A binder to this site on the DUF3833 family protein from Motiliproteus faced a problem of mixed chemistry. The target's strands displayed aromatic and aliphatic side chains, while charged groups and loops lay alongside them. Covering such a surface means shielding greasy atoms from water without stranding polar ones that need a partner.

The target sequence: MHKIRMLRAWMLALWFSLACGSALANQPLEAFYGQYIGQTTETEGGESIRRDLSVTIGPTAKRGFFVKWTTVLEKADQTLKRKAYEIKFRRSRREGIYSSAMKTNVFGGQIALDPLKGDPFVWARIKGNTLTVHTLVITEDGGYEMQVYDRTLNDKGLLLEFHRYRSGEQLRKVTAQLIRVAD

The starting design, a 68-residue minibinder: MEEDEYIVWSIKRGRVRTSRERVTEDDILSQPLLGIIRRNGYLYFVVLDDDVVRIYRRRDRDDRRRRR

Predicted starting complex, target first:
């Protein structure tokens, strides 16, 4: 009569331990792969501005990955502004740290980013369930600008938290839920 | 063995602290360095120490040679 009680206690303890361990582990890079869409509406200068957002994260050769994102702004006068970016990352020697090595030139070829020529210094990090992309530019006045894209996995897709800083001052914050629409 | 004076930015979650440190270049290069930026006559050593970005800035000794 006592064998069943011991089995249930053991199974519950094992289940709880696995859940706790997963809460502290970094997600694998592949967990972020997919196609995601979302939108925000913001008020700037008394006008409502709609942003349509898309993000694609996928593998590259040599165990790297890319992040491609597009922002389409629709102003009140129905003018559309579209910006698209793609950054390719390679693994570094440090777990969960990725460095950018390439951008696409006007002929479709790939070239290395060059901070000495004013290109941003770009890296990515996975910590827990968040993939963060950083850009850093040293400004002409000797300060810095930093953009931080936090993309956190949740049951719908990715929660985007974007921050832009200039020498410690927050210039912009955008939060958007991105919905996974494809793997 | 040669120390230089650096202006150091320590950045965590958008907050920045500025300090002044006298260290050797080898002291910096032994840290988890992400890379080096050259701009406006300065060198910037970018270190990622856990969740803190540290940026060590000193004058670029080669700046004047590039004008020639």
């Amino acid at each position: 009569m006592h064998k069943i009680r011991m089995l249930r206690a053991w199974m519950l303890a094992l289940w709880f331990s696995l859940a706790c361990g997963s809460a502290l582990a970094n997600q694998p890079l592949e967990a972020f792969y997919g196609q995601y869409i979302g939108q925000t509406t913001e008020t700037e200068g008394g006008e409502s501005i709609r942003r349509d957002l898309s993000v694609t994260i996928g593998p590259t050769a040599k165990r790297g990955f890319f992040v491609k994102w597009t922002t389409v702004l629709e102003k009140a006068d129905q003018t559309l502004k579209r910006k698209a970016y793609e950054i390719k990352f390679r693994r570094s020697r440090r777990e969960g740290i990725y460095s950018s090595a390439m951008k696409t030139n006007v002929f479709g070829g790939q070239i290395a980013l060059d901070p000495l020529k004013g290109d941003p210094f770009v890296w990515a990090r996975i910590k827990g369930n968040t993939l963060t992309v950083h850009t850093l530019v040293i400004t002409e006045d000797g300060g810095y600008e930093m953009q931080v894209y936090d993309r956190t996995l949740n049951d719908k897709g990715l929660l985007l938290e974007f921050h832009r800083y200039r020498s410690g001052e927050q210039l912009r914050k955008v939060t958007a839920q991105l919905i996974r629409v494809a793997d | 063995m040669e120390e230089d004076e650096y202006i150091v930015w320590s950045i965590k979650r958008g907050r920045v602290r500025t300090s002044r440190e006298r260290v050797t270049e080898d002291d910096i290069l032994s840290q988890p360095l992400l890379g080096i930026i050259r701009r406006n006559g300065y060198l910037y050593f970018v270190v990622l120490d856990d969740d803190v970005v540290r940026i060590y800035r000193r004058r670029d000794r080669d700046d004047r040679r590039r004008r020639r």

All structures and binding changes here were computed rather than measured, reflecting how a structure prediction model rated each interface. Each mutant was built on the current lead, initially the starting design.

The first mutant was Asp4→Glu + Arg38→Pro + Leu48→Gln. In the binder, Asp4 had no steady partner, Arg38 grazed target Leu116, and Leu48 lay against target Trp123 while its backbone hydrogen-bonded to target Arg94. Predicted binding was greatly reduced, and the starting design was kept. No reliable bound arrangement emerged, so contacts could not show which swap, or combination, was responsible.

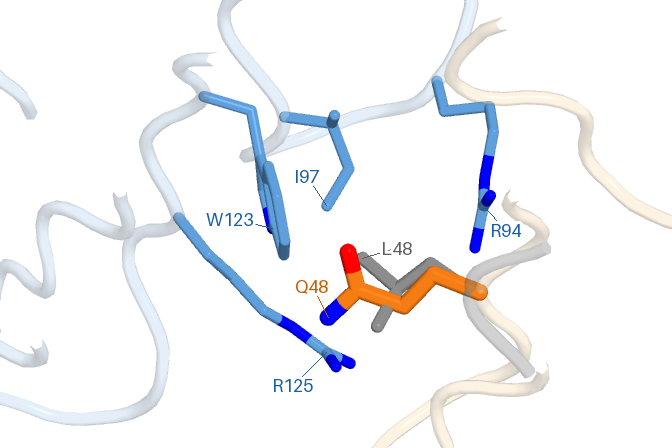
Leu48→Gln laid onto the earlier pose, with the old side chain gray, the new one orange, and target Arg94, Ile97, Trp123 and Arg125 blue. These views use one predicted model apiece and draw its polar contacts as dashes; the discussion ignores those that don't recur across predictions.

Trp9→Leu + Pro32→Asp altered a first-strand ring that covered target Gly143 and Tyr144, and a loop proline beside target Arg94. This mutant scored level with the current lead and was set aside. Leu9 still reached target Tyr144, and Asp32 formed a salt bridge with target Arg94, but binder Leu48 lost its backbone bond to that arginine. Gains and losses may have cancelled.

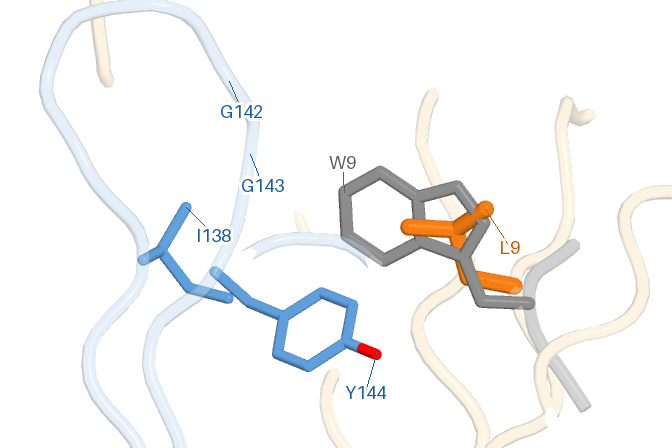
Trp9→Leu beside target Ile138, Gly142, Gly143 and Tyr144.

Next came Val46→Arg + Asp51→Glu. Val46, on the binder's fourth strand, sat against target Phe121 and Leu136, while loop residue Asp51 only brushed target Arg125 and Lys127. The result was a large predicted loss, and the pair was dropped. The binder could not be placed with confidence. Forcing a long, charged arginine among hydrophobic groups was a plausible cause, though neither swap was tested alone.

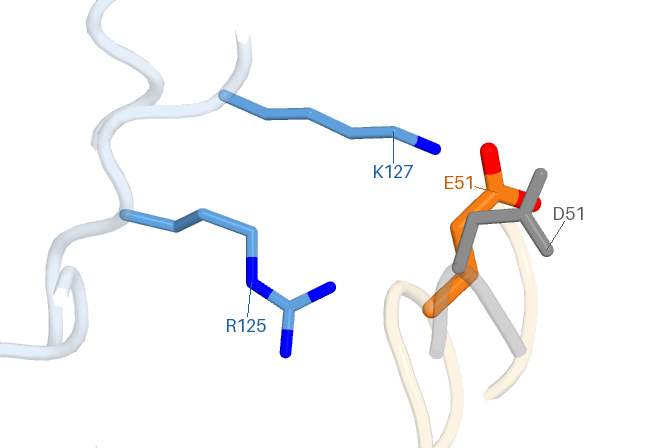
Asp51→Glu near target Arg125 and Lys127.

Arg38→Pro + Ile55→Leu changed the third-strand arginine that skimmed target Leu116 and a fifth-strand residue touching target Leu136. It scored above the starting design and became the current lead. Pro38 now rested on target Leu116, Leu55 spanned target Leu136 and Tyr144, and binder Ile11 and Val16 both reached target Tyr165. Broader nonpolar contact may have outweighed the polar links lost elsewhere, but the credit belonged to the pair.

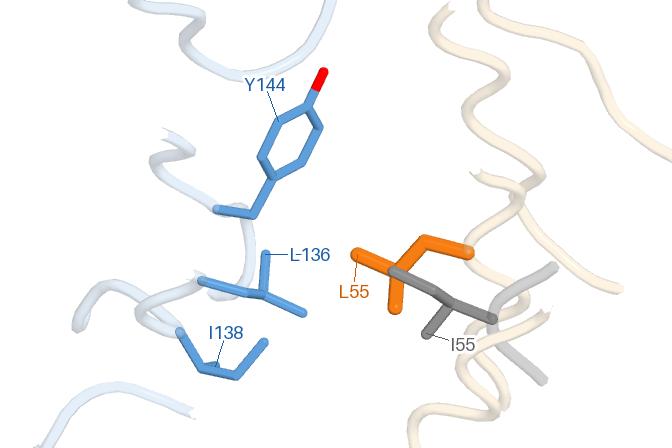
Ile55→Leu with target Leu136, Ile138 and Tyr144.

Val16→Leu + Arg39→Leu followed. On the binder's second strand, Val16 met target Tyr165, Gly168 and Glu169; on its third, Arg39 leaned on target Ile138 and hydrogen-bonded to the backbone of target Leu116. The mutant scored far below the current lead and was discarded. The binder docked differently, with Leu39 against target Ala101 and Pro115, and Leu16 hardly reaching target Gly142. Leucine's side chain cannot donate a hydrogen bond, so an anchor for the earlier orientation may have been lost.

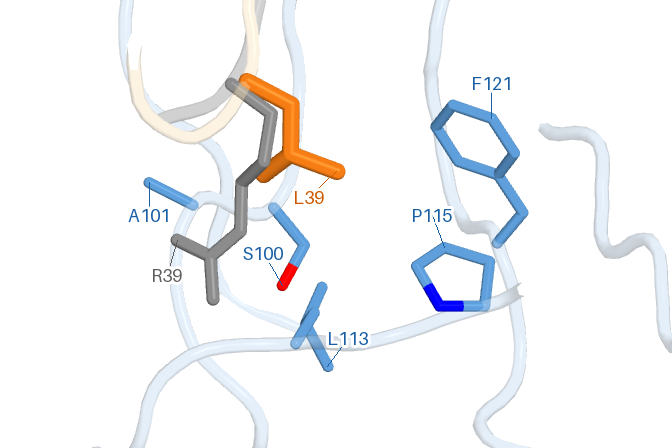
Arg39→Leu, with the old binder laid onto the new pose, near target Ala101, Pro115 and Phe121.

Gly35→Arg was a single swap on the third strand, where glycine made only glancing contact with target Phe121. Predicted binding was improved, and Arg35 was carried forward. The new side chain lay against target Pro115 and Phe121 without forming a salt bridge. Arginine has a hydrocarbon stem and a flat tip that can both nestle against rings, so it probably filled space that glycine had left empty.

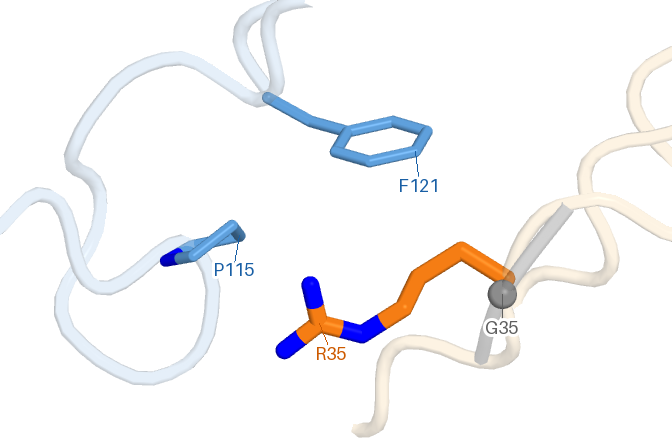
Gly35→Arg beside target Pro115 and Phe121.

Asp50→Gln neutralized a binder loop residue that paired with target Lys127 and made a backbone hydrogen bond to target Arg125. Predicted binding was essentially unchanged, so Asp50 stayed. In the mutant the backbone bond survived, and binder Asp51 took over the salt bridge to target Lys127. The neighboring acid apparently covered for the missing charge.

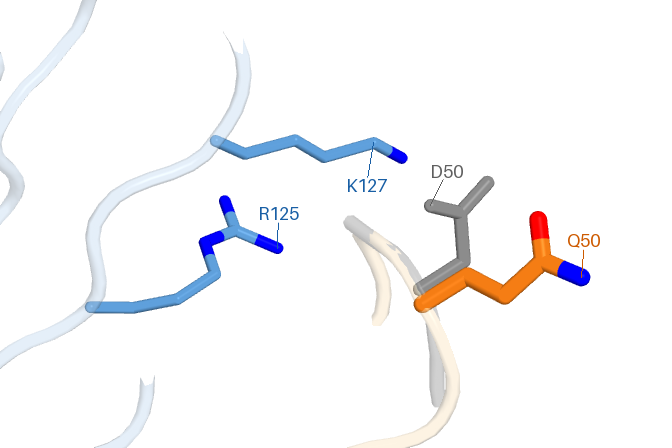
Asp50→Gln with target Arg125 and Lys127.

In Tyr44→Thr, the outgoing fourth-strand tyrosine touched target Ile138 and Gly142 and hydrogen-bonded to the latter's backbone. There was no clear predicted gain or loss, and the swap was not adopted. Thr44 kept contact with target Ile138, which also gained packing from binder Ile37 and a hydrogen bond from binder Asn40. These adjustments may have compensated for the missing ring.

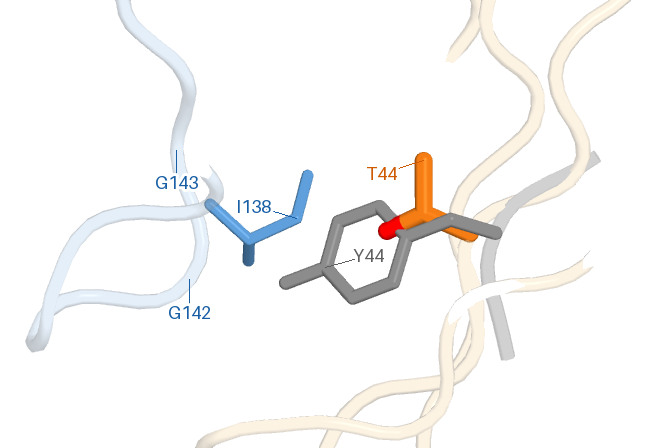
Tyr44→Thr near target Ile138, Gly142 and Gly143.

Arg35→Gly + Leu48→Gln + Leu55→Ile involved three binder strands. Arg35 contacted target Pro115 and Phe121, the Leu48 backbone bonded to target Arg94, and Leu55 met target Leu136 and Tyr144. Predicted binding fell sharply, leaving the current lead in place. No dependable pose was found. Undoing the helpful swap at position 35 probably contributed, although the three effects could not be separated.

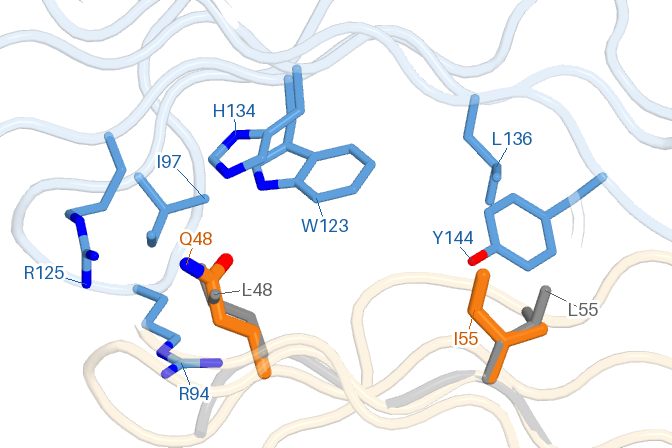
Leu55→Ile and Leu48→Gln laid onto the earlier pose, with target Arg94, Trp123, Leu136 and Tyr144.

Another mutant combined Arg15→Met + Arg35→Tyr + Val53→Met. Binder Arg15 had no lasting contact, Arg35 lay on target Pro115 and Phe121, and fifth-strand Val53 touched target Trp123 and Met146. Together the swaps were expected to hurt, and none was kept. Met15 stayed unengaged and Met53 retained valine's partners, but Tyr35 traded target Pro115 for Trp123. Binder Ile37 and Pro38 also slipped off target Pro115 and Leu116, respectively, suggesting that poorer coverage of this loop mattered.

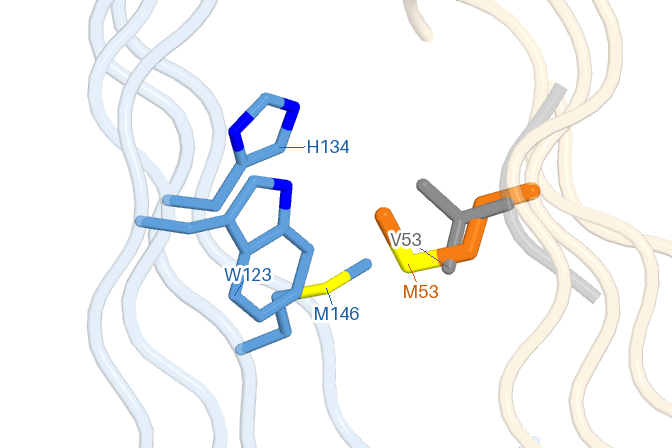
Val53→Met among target Trp123, His134 and Met146.

Leu34→Val + Arg35→Met + Leu48→Ser replaced a third-strand leucine lying across target Phe121 and Trp123, the arginine on target Pro115 and Phe121, and the leucine whose backbone held target Arg94. This mutant scored below the current lead and went no further. Ser48 hydrogen-bonded to target Trp123, but the shorter Val34 missed target Phe121, and neither Met35 nor binder Ile37 reached target Pro115. The new polar bond perhaps could not repay the lost packing.

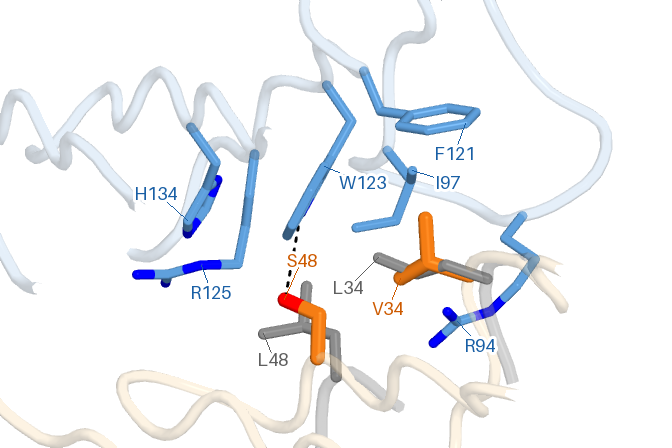
Leu34→Val and Leu48→Ser near target Arg94, Phe121, Trp123 and Arg125.

Gly14→Leu + Arg39→Tyr changed a loop glycine with a backbone hydrogen bond to target Tyr165, and the arginine that touched target Gly118 and Ile138 while bonding to the backbone of target Leu116. A large predicted loss ruled it out. Both hydrogen bonds vanished, as did one from binder Asn40 to target Thr139, leaving Leu14 against target His163 and Tyr39 against target Ile138. Bulk seemed a poor substitute for these polar links, though either swap could have dominated.

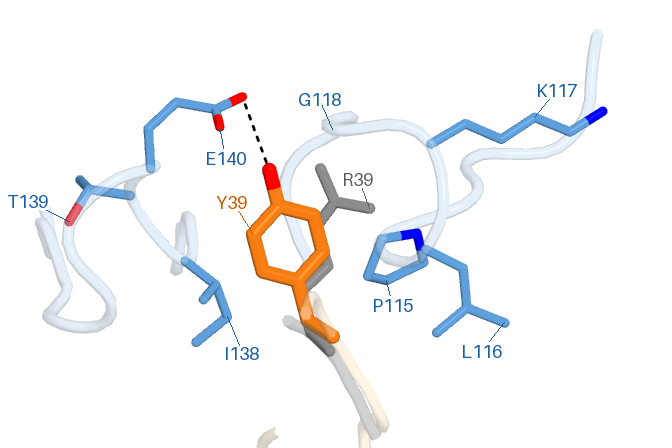
Arg39→Tyr with target Leu116, Gly118, Ile138 and Thr139.

Leu34→Phe put an aromatic ring where the binder's leucine met target Phe121 and Trp123. Predicted binding was reduced, and leucine was retained. Phe34 kept both partners and added target Ile97, yet binder Arg35 and Ile37 lost target Pro115, and binder Val46 lost target Phe121. The larger ring probably nudged its neighbors out of position, illustrating how a local gain can cost the wider interface.

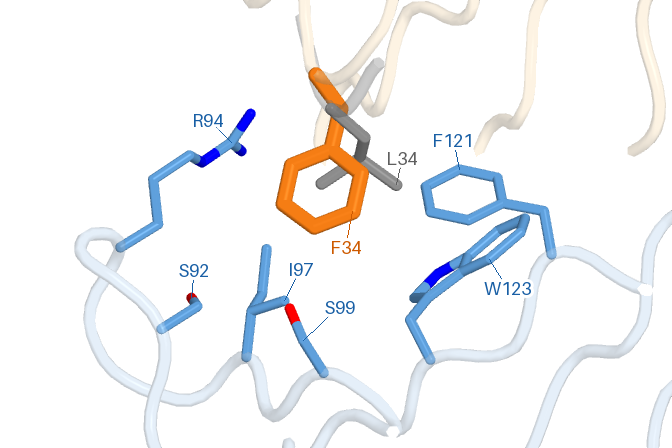
Leu34→Phe beside target Ile97, Phe121 and Trp123.

In Trp9→Gln + Arg15→Tyr + Arg39→His, the tryptophan had covered target Gly143, Tyr144 and Ser167, Arg15 had no stable partner, and Arg39 engaged target Leu116, Gly118 and Ile138. The combination was expected to hurt badly and was rejected. Gln9 kept only target Tyr144, Tyr15 just grazed target Tyr165, and His39 kept only target Ile138. Histidine may have lacked arginine's reach, consistent with the other replacements at position 39, though none was isolated.

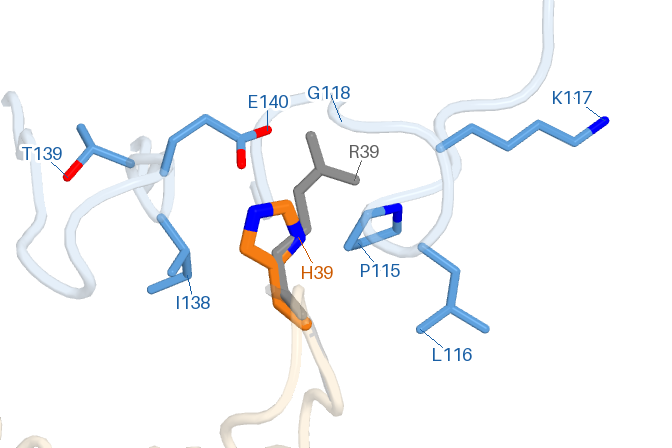
Arg39→His near target Leu116, Gly118, Ile138 and Glu140.

Arg13→Lys + Tyr44→Trp + Leu48→Gln altered a loop arginine paired with target Glu161, the tyrosine on target Ile138 and Gly142, and the leucine backbone-bonded to target Arg94. It brought a predicted gain and became the current lead. Lys13 preserved the salt bridge, and Trp44 spread over target Ile138, Gly143 and Tyr144. Gln48 kept the backbone bond, hydrogen-bonded to target Trp123 and lay against target Arg125. The wider ring and added polar bond may both have helped, but Gln48 had also appeared in two heavy predicted losses, so its own contribution remained uncertain.

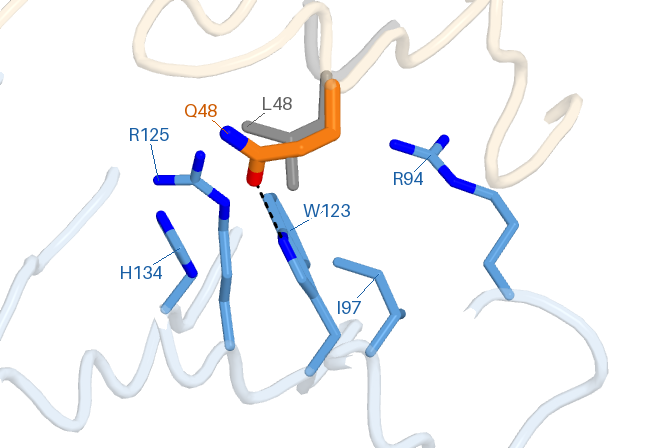
Leu48→Gln with target Arg94, Trp123 and Arg125.

That mutant was the best design overall, scoring far above the start with a confidently predicted interface. It carried Arg13→Lys + Gly35→Arg + Arg38→Pro + Tyr44→Trp + Leu48→Gln + Ile55→Leu.

Its sequence: MEEDEYIVWSIKKGRVRTSRERVTEDDILSQPLLRIIPRNGYLWFVVQDDDVVRLYRRRDRDDRRRRR

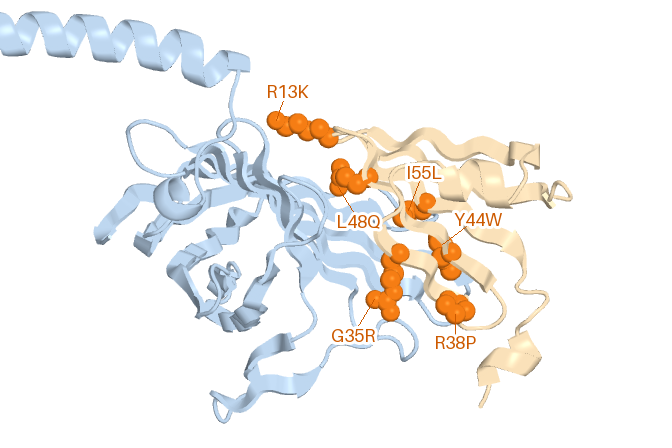
The whole final complex, with the target pale blue, the binder pale orange, and side chains that differ from the start as orange spheres.

For this target, the predictions favored a closely fitted hydrophobic center. Binder Leu34, Ile37, Val46, Val53 and Leu55 supplied aliphatic cover for target Phe121, Trp123, Leu136, Ile138 and Met146, while binder Trp9, Ile11 and Trp44 gathered around target Tyr144. Smaller residues at binder positions 9 and 44 were tolerated. The clearest single gain was binder Arg35 against target Pro115 and Phe121, with binder Pro38 nearby on target Leu116.

Around that center, the favored design had a long hydrogen-bond donor at position 39, glycine at 14 bonding to target Tyr165, a positive charge at 13 facing target Glu161, glutamine at 48 beside target Trp123, and acids at 50 and 51 facing target Arg125 and Lys127. The predictions argued against a bulky ring at binder position 34 and against changes that loosened packing around target Pro115. On the less direct evidence of combined swaps, they also discouraged placing a charge at binder position 46 or giving up Arg39.